The starting design was an antibody Fv against the toxin CcdB from Mesorhizobium. All structures and binding effects described here were computed, and none was measured.

Target sequence: MARYDVFAGRVEGSYLLDVQSDLLDDFKTRVVIPLLPITMTPPPMRKLHPILEINGRKLIMATHLIATVPAKELGESRLNITRHHDDIVAALDMLFQGF

Starting design: VH: EVQLVESGGGLVKPGGSLKLSCTASGFTLSDYIMSWVRQTPEKRLEWVAFIVNVGDTKYYPDTVKGRFTISRDNAENTLYLQMSSLKSEDTAIYYCARYDFEQGFYWGLGTTLTVSS VL: DIQMTQSPSSLSASLGGRVTITCKASQDIDGNVAWYQHKPGKGPRLLIHYASILQPGIPSRFSGSGSGRDYSFSISNLEPEDVATYYCLQYYDLLSFGAGTKLELK

Structure prediction before any mutation:
Amino acid sequence: MARYDVFAGRVEGSYLLDVQSDLLDDFKTRVVIPLLPITMTPPPMRKLHPILEINGRKLIMATHLIATVPAKELGESRLNITRHHDDIVAALDMLFQGF
Amino acid sequence: EVQLVESGGGLVKPGGSLKLSCTASGFTLSDYIMSWVRQTPEKRLEWVAFIVNVGDTKYYPDTVKGRFTISRDNAENTLYLQMSSLKSEDTAIYYCARYDFEQGFYWGLGTTLTVSS
Amino acid sequence: DIQMTQSPSSLSASLGGRVTITCKASQDIDGNVAWYQHKPGKGPRLLIHYASILQPGIPSRFSGSGSGRDYSFSISNLEPEDVATYYCLQYYDLLSFGAGTKLELK
């Protein structure tokens, strides 16, 4: 597993984004954030909930729903979105730092 | 059943201070993004404060930054808005609101603040 | 902070007619606009988000469009229940509402 790997979510059309540092790959848990279809929710704050384009689809990063899950429950990585690093980090900074 | 009940409004002189409360029932307030929104006498809606459920990070528009503080008490399941250096333009009905992914914001009943000499 | 300039402040229109309300943002907001309906005695109701995405259960006679700084909201085939005040909301950087548009029937 690697940072910014994307896994299938619980609901069709949703996914889980791994935001855990690669230095922690041996942990039995992963820190994940849901990626939700834009049509399912209104985003109240674009900087906290960036809209990420992934394989031609627009997904909302629901940063405030950050959670820890057992690594064995994540299945196979579908892709990696390291190219969205700046948006992801800005959202995490807004969640934790306020700027 | 989800409910949000605001209280603590009243009449305050310019330069004064007041603390509003919003008591939540039917859900755990600290699990949600919470906000304060006000409606002016002219029927304008203005966002006032925002608190993120993780890390208690807080955001304000420039109009109230430095004068207003949003906070919460997890034990009382209650959201607060501490207001100071009040101005006549702060006169409004103040609503607390919960962010809801299915319906956007869920709004409380409102409490009225009047700032008048 | 991002300013939302909403026009007009009030409208009067006939049943079955069409109205259009506009909002102009003080900067490019990349479609991050929602439209709310507010009736007396009720909380605001989300109609449209991301400029044009209609919320589930909202009739298709409501529509939205726009890009950059310029956004529009329209109601076609007006019905009596559409009497309300309508607000735009930007959520590109924090939150800002437009001043509202009061819709009345002739």
């Amino acid at each position: 597993m690697a940072r910014y790997d994307v896994f299938a979510g619980r609901v069709e059309g949703s996914y889980l984004l791994d935001v855990q540092s690669d230095l922690l790959d041996d942990f039995k848990t992963r820190v994940v954030i849901p990626l939700l279809p834009i049509t399912m929710t209104p985003p109240p704050m674009r900087k906290l909930h960036p809209i990420l384009e992934i394989n031609g689809r627009k997904l909302i990063m629901a940063t405030h729903l950050i959670a820890t899950v057992p690594a064995k429950e994540l299945g196979e990585s579908r892709l990696n979105i390291t190219r969205h690093h700046d948006d992801i980090v800005a959202a995490l900074d807004m969640l934790f730092q306020g700027f | 059943e989800v409910q949000l009940v605001e209280s603590g409004g009243g009449l305050v002189k310019p330069g004064g201070s007041l603390k509003l409360s919003c008591t939540a029932s039917g859900f755990t307030l600290s699990d949600y993004i919470m906000s304060w929104v006000r409606q002016t006498p002219e029927k304008r809606l203005e966002w006032v404060a925002f608190i993120v459920n993780v890390g208690d990070t807080k955001y304000y528009p420039d109009t109230v930054k430095g004068r207003f503080t949003i906070s919460r008490d997890n034990a009382e399941n209650t959201l607060y808005l501490q207001m100071s250096s009040l101005k006549s333009e702060d006169t409004a009905i103040y609503y607390c609101a919960r962010y809801d992914f299915e319906q956007g914001f869920y709004w409380g009943l409102g409490t009225t603040l009047t700032v008048s000499s | 902070d991002i300013q939302m300039t909403q026009s007009p402040s009030s409208l009067s229109a006939s049943l079955g007619g069409r109205v259009t309300i506009t909002c102009k943002a003080s900067q490019d907001i990349d479609g991050n606009v929602a439209w709310y309906q507010h009736k007396p005695g009720k909380g605001p109701r989300l109609l449209i988000h991301y400029a044009s995405i209609l919320q589930p259960g909202i009739p298709s006679r409501f529509s939205g469009s726009g890009s950059g700084r310029d956004y529009s909201f329209s109601i076609s085939n007006l019905e009596p229940e559409d009497v309300a005040t309508y607000y735009c909301l930007q959520y590109y950087d924090l939150l800002s509402f437009g001043a509202g548009t009061k819709l009345e029937l002739k």

HC and LC mark the binder's heavy and light chains, each numbered sequentially rather than by an antibody scheme. The Fv sat across the target's long loop from I38 to H49. The LC met target I38, P42, R46 and K47, while CDR-H3 reached between that loop and target H64. CDR-H2 lay against a helix carrying target M94, L95 and F96.

## Mutant 1: LC D30G

LC D30, in CDR-L1, formed a salt bridge with target R46. The predicted effect of LC D30G was unfavorable for binding, so the starting design remained the current lead.

The mutant could not be placed reliably on the target, which left its contacts unknown. Glycine has no side chain to pair with arginine, and losing that charge partner was the likely cost.

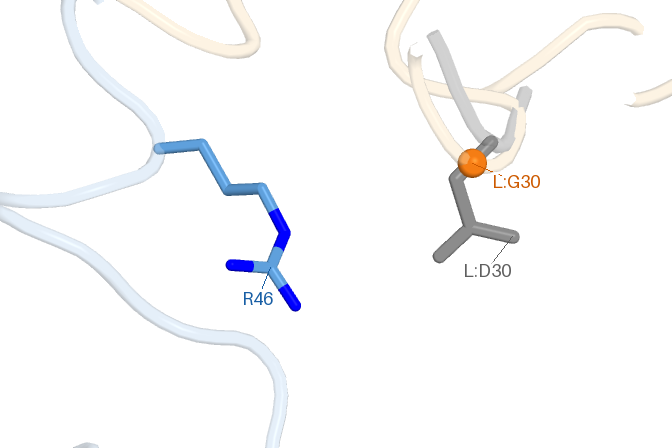
LC D30G near target R46, with the old side chain in gray, the new residue in orange and the target in blue. These views use one predicted model apiece and draw its polar contacts as dashes; some don't hold up in repeat predictions, and the text doesn't count them.

## Mutant 2: LC H49S

LC H49, a framework residue, hydrogen-bonded to the backbone of target I38 and rested against target P42. With LC H49S, the binder was predicted to hold the target far more loosely than the current lead did, and the edit was dropped.

No dependable binding mode emerged. Serine can hydrogen-bond too, but it was probably too short to reach the same backbone, and it has no ring to cover the proline.

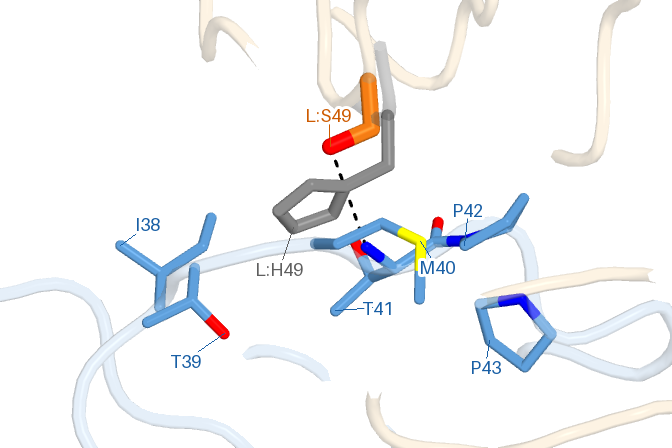
LC H49S beside the target loop from I38 to P43.

## Mutant 3: HC N53R

HC N53, in CDR-H2, made a hydrogen bond to the backbone of target H64. Modelled binding deteriorated sharply with HC N53R, and the current lead stayed.

The mutant's placement was uncertain. A short amide suits a backbone partner at close range, whereas arginine may have been too long and too highly charged for this spot.

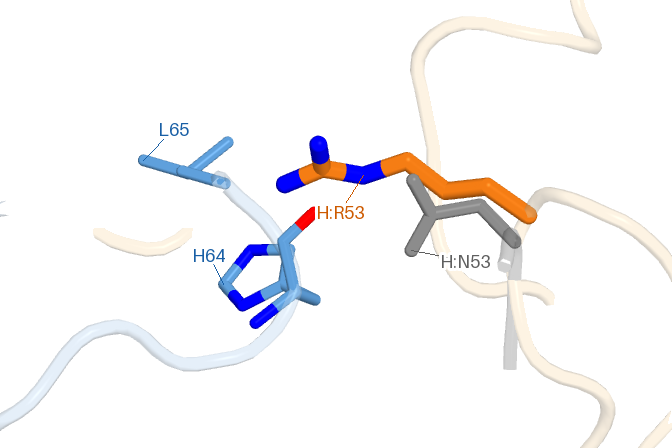
HC N53R laid onto the earlier design's pose, with target H64 and L65.

## Mutant 4: HC F50K

HC F50, in CDR-H2, lay against target M45. Introducing HC F50K was predicted to lower binding greatly, so it was set aside.

There was no trustworthy complex to inspect. Methionine pairs well with an aromatic ring, and lysine presumably exchanged that nonpolar contact for a charge that was costly to bury.

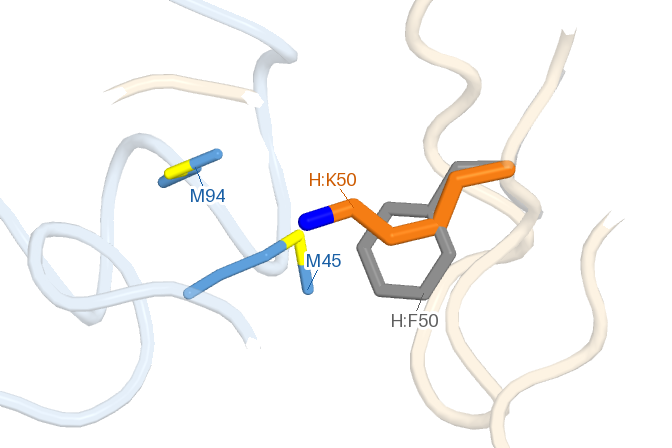
HC F50K superimposed on the earlier design's pose, near target M45 and M94.

## Mutant 5: HC Y59N/LC Y91K

HC Y59, in CDR-H2, hydrogen-bonded to the backbone of target M94 and touched target M94 and G98. LC Y91, in CDR-L3, covered target P43 and P44 and shared a backbone-to-backbone hydrogen bond with target R46. By the prediction, HC Y59N/LC Y91K was probably a worse binder than the current lead, and neither edit was kept.

The pose was unresolved. Both edits removed an aromatic ring from a largely nonpolar patch, which could explain the decline, but their shares could not be separated.

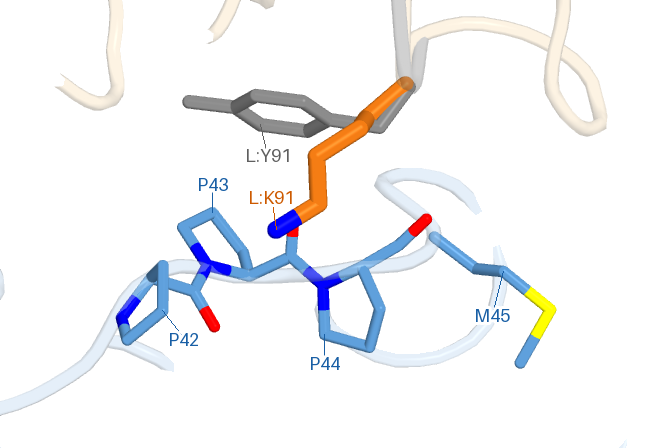
LC Y91K laid onto the earlier design's pose, alongside target P42 through M45.

## Mutant 6: HC N53L/HC Y99H

HC N53 supplied the hydrogen bond to the target H64 backbone. HC Y99, in CDR-H3, bonded to the backbone of target P42 and leaned on target P44 and H64. For HC N53L/HC Y99H, expected binding was weaker than the current lead's, and the pair was discarded.

The model gave no firm placement. Leucine's side chain cannot hydrogen-bond, and histidine has less reach than tyrosine, so either edit might have broken a link to the target backbone.

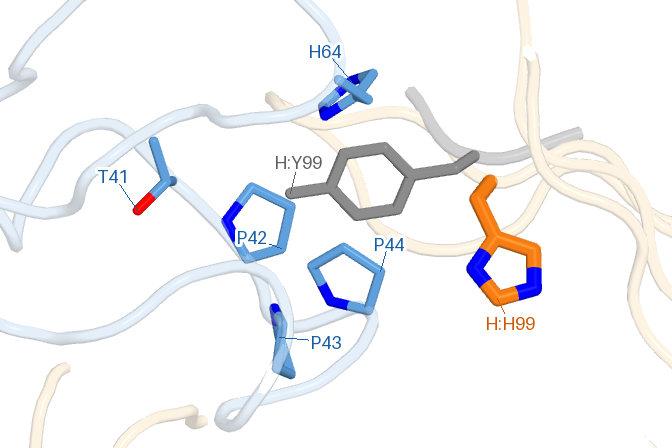
HC Y99H with target T41 through P44 and H64.

## Mutant 7: LC Y91I

This edit returned to LC Y91, the ring over target P43 and P44 whose backbone bonded to target R46. The computed effect of LC Y91I was strongly unfavorable, leaving the current lead in place.

The new contacts could not be established. Isoleucine is nonpolar and still has the backbone groups for that bond, so those features were apparently not enough. Prolines stack well on flat aromatic faces, which neither isoleucine nor the earlier lysine offered.

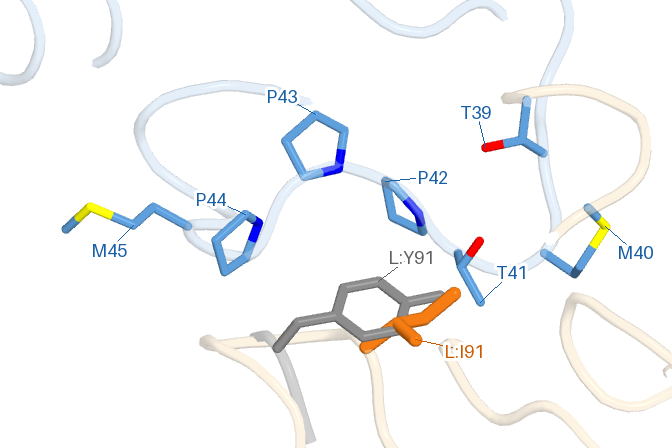
LC Y91I next to the target loop from T39 to M45.

## Mutant 8: HC D56N

HC D56, in CDR-H2, had no consistent contact with the target. HC D56N was predicted to bind more tightly, and it became the current lead.

The asparagine made no lasting contact either, and HC F105 lost its contact with target P44, so the contacts did not explain the gain. Removing a negative charge may have helped indirectly, though that is speculation.

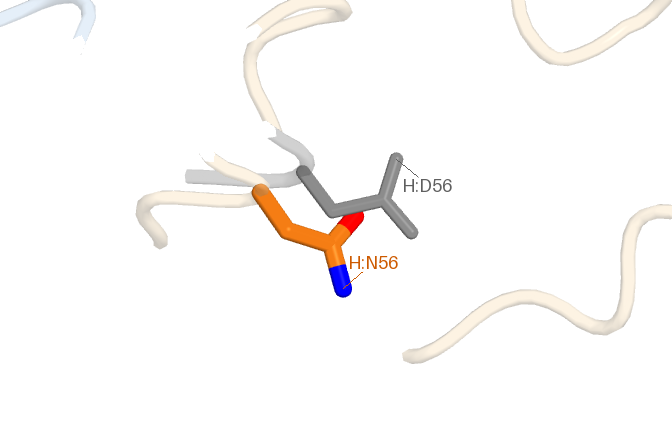
HC D56N, with no target residue close enough to be drawn.

## Mutant 9: HC Y99E

HC Y99 bridged target P44 and H64 while hydrogen-bonding to the target P42 backbone. With HC Y99E, predicted binding fell below the current lead's, and the tyrosine was retained.

Glutamate only grazed target P43, P44, M45 and H49, and the hydrogen bond was gone. HC F101 also lost a contact with target I60. A carboxylate cannot donate to a backbone carbonyl, and it was probably a poor substitute for a ring among the prolines.

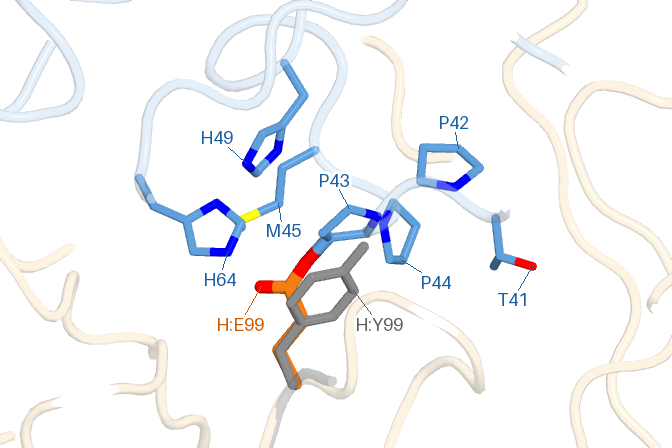
HC Y99E among target T41 through M45, H49 and H64.

## Mutant 10: HC Y59R/LC N32H

In the current lead, HC Y59 touched target M45 and M94 and bonded to the latter's backbone. LC N32, in CDR-L1, lay against target R46 and hydrogen-bonded to it. Introducing HC Y59R/LC N32H lowered predicted binding substantially, and both edits were dropped.

No reliable complex was obtained. Arginine may have suited the methionines poorly, or histidine may have crowded target R46, but this mutant could not distinguish those possibilities.

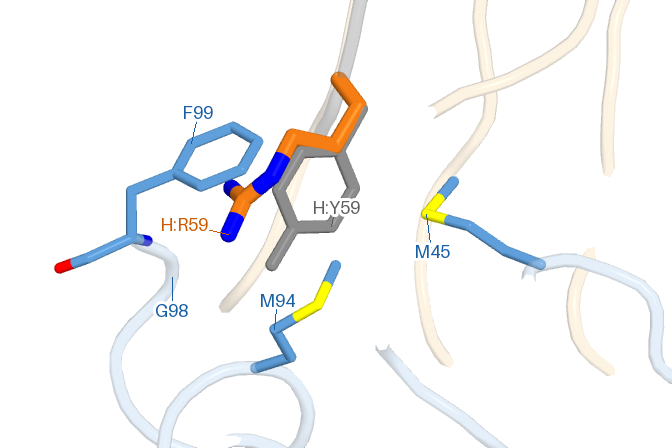
HC Y59R placed on the earlier design's pose, with target M45, M94, G98 and F99.

## Mutant 11: HC T57A/HC F101L

HC T57, in CDR-H2, touched target G98. HC F101, in CDR-H3, contacted target L36, T41, H49, I60, A62 and H64, and its backbone hydrogen-bonded to target T41. HC T57A/HC F101L was modelled as probably a better binder, and both edits joined the current lead.

Alanine just brushed target M94, L95, Q97 and G98. Leucine kept contact with target L36 and T41, while HC F105 returned to target P44. The smaller side chains may have let the Fv seat more comfortably despite touching less, although neither edit could be credited alone.

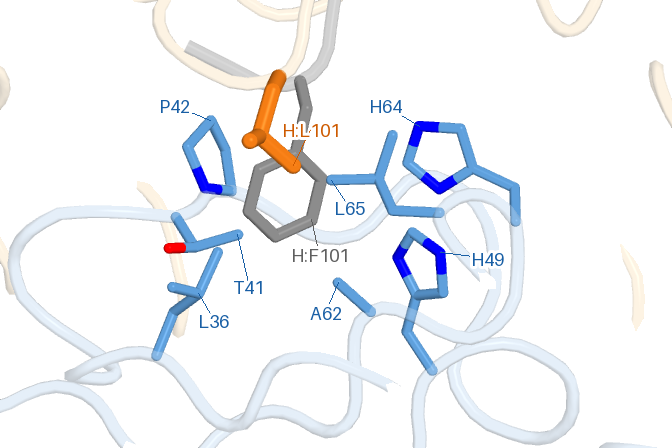
HC F101L with target L36, T41, P42, H49, A62, H64 and L65.

## Mutant 12: HC I33L

HC I33, in CDR-H1, rested against target H64. For HC I33L, expected binding was stronger than the current lead's, so the edit was carried forward.

Leucine kept target H64 and also reached target P44 and L48. Framework residue HC W47 gained contact with target M45, while HC L101 lost target T41. Leucine branches farther from the backbone than isoleucine, which likely let the same volume fit this nonpolar patch better.

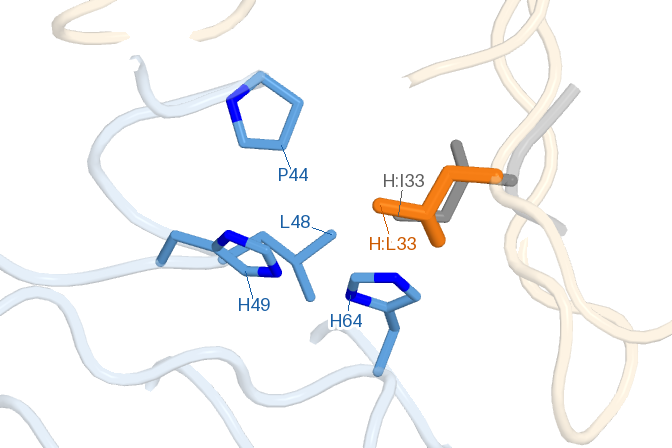
HC I33L among target P44, L48, H49 and H64.

## Mutant 13: HC L101F

HC L101 now sat against target L36 and L65. Restoring phenylalanine with HC L101F had a strongly unfavorable predicted effect, so leucine stayed.

The ring touched more of the target, adding T41, H49, A62 and H64. However, HC L33 lost target P44, HC W47 lost target M45, and HC N53 no longer nestled against target H64. The bulkier residue probably propped its neighbors away from the surface. This isolated a preference for leucine in a design carrying HC L33, but it did not settle what HC T57A had contributed.

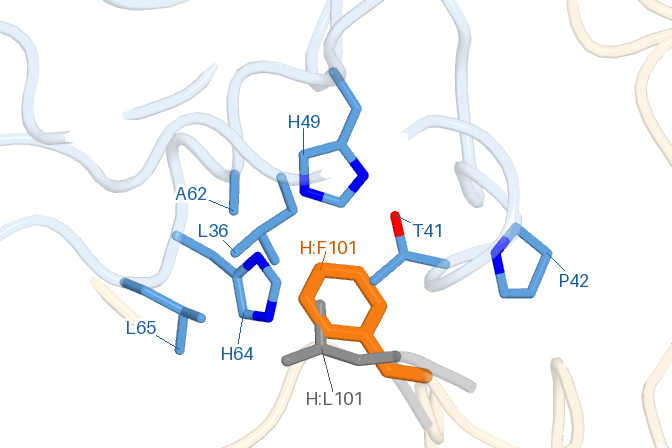
HC L101F surrounded by target L36, T41, P42, H49, A62, H64 and L65.

## Mutant 14: LC N32R

LC N32 lay against target R46. The LC N32R mutant was predicted to bind far more loosely than the current lead and was not kept.

Arginine touched target R46 and I51. LC Y92 gained contact with target R46, including a hydrogen bond through its own backbone, and HC Y59 picked up target M45. LC Y91, however, lost its packing against target R46. Like charges side by side, together with the extra bulk, plausibly outweighed the added contacts.

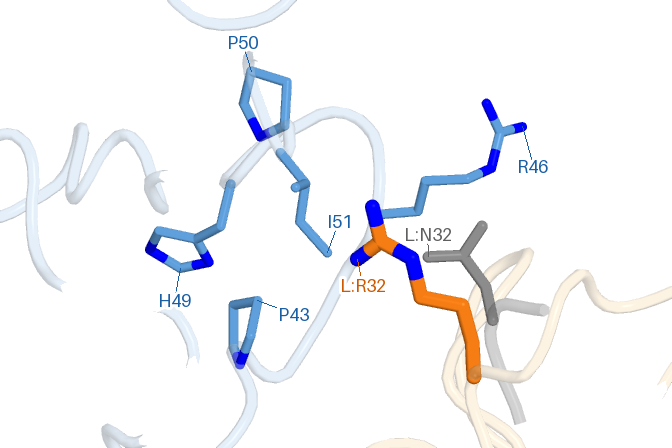
LC N32R near target P43, R46, H49, P50 and I51.

## Mutant 15: HC Y99L/LC Y92Q

HC Y99 bonded to the target P42 backbone and touched target P43, P44, H49 and H64. LC Y92, in CDR-L3, only skimmed target R46 and K47. Modelled binding deteriorated sharply with HC Y99L/LC Y92Q, and the current lead was unchanged.

Glutamine remained just as peripheral, while leucine made no persistent contact. HC L33 and HC F50 lost target P44, and HC W47 lost target M45. New contacts from HC L101 to target H64, and from LC H49 to target P43 and the T41 backbone, evidently did not compensate. Losing HC Y99 was the likelier cause, given the earlier glutamate result, though the pairing left that unproven.

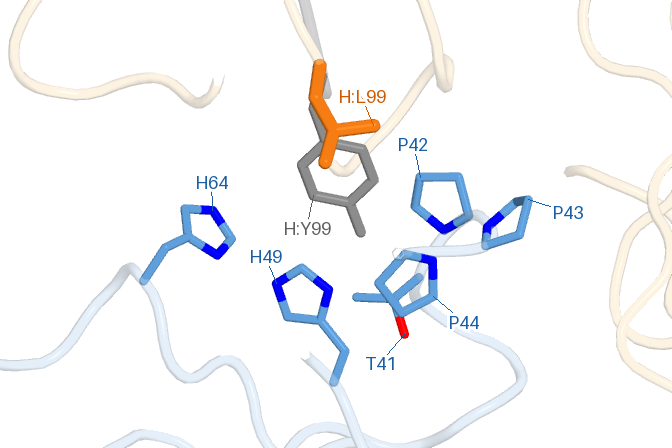
HC Y99L with target T41 through P44, H49 and H64.

## The resulting design and what the target wants

The best design overall was mutant 12, carrying HC I33L/HC D56N/HC T57A/HC F101L with the LC unchanged. Its predicted binding was far better than the starting design's, and its interface was modelled with confidence.

Final design: VH: EVQLVESGGGLVKPGGSLKLSCTASGFTLSDYLMSWVRQTPEKRLEWVAFIVNVGNAKYYPDTVKGRFTISRDNAENTLYLQMSSLKSEDTAIYYCARYDLEQGFYWGLGTTLTVSS VL: DIQMTQSPSSLSASLGGRVTITCKASQDIDGNVAWYQHKPGKGPRLLIHYASILQPGIPSRFSGSGSGRDYSFSISNLEPEDVATYYCLQYYDLLSFGAGTKLELK

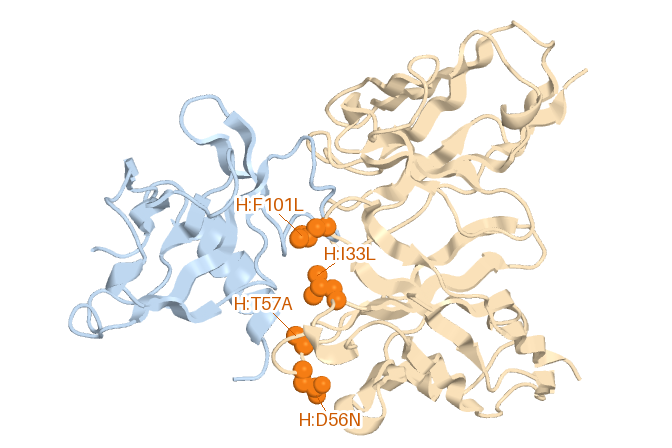
The whole final complex, with the target in pale blue, the binder in pale orange and the side chains that differ from the start as orange spheres.

The predictions favored aromatic rings around the target's P42 to M45 stretch: HC Y99 and LC Y91 on the prolines, and HC F50 on the methionine. They also favored side chains able to reach the target backbone, with LC H49 bonding to I38, HC Y99 to P42, HC N53 to H64 and HC Y59 to M94. The case for HC Y59 was less direct, since it was only changed in pairs.

Leucine was preferred at HC 33, against target P44, L48 and H64, and at HC 101, against target L36 and L65. Near target R46, the predictions favored keeping the acidic LC D30 and the small, neutral LC N32. HC N56 helped without a clear structural reason, and HC A57 was never tested alone.

The changes to avoid were charges on the nonpolar patches, arginine facing target R46 or the H64 backbone, and replacing the rings on the prolines with aliphatic side chains. Extra contact was not enough by itself: larger residues at HC 101 and LC 32 touched more of the target, yet displaced neighboring contacts and gave much weaker predicted binding.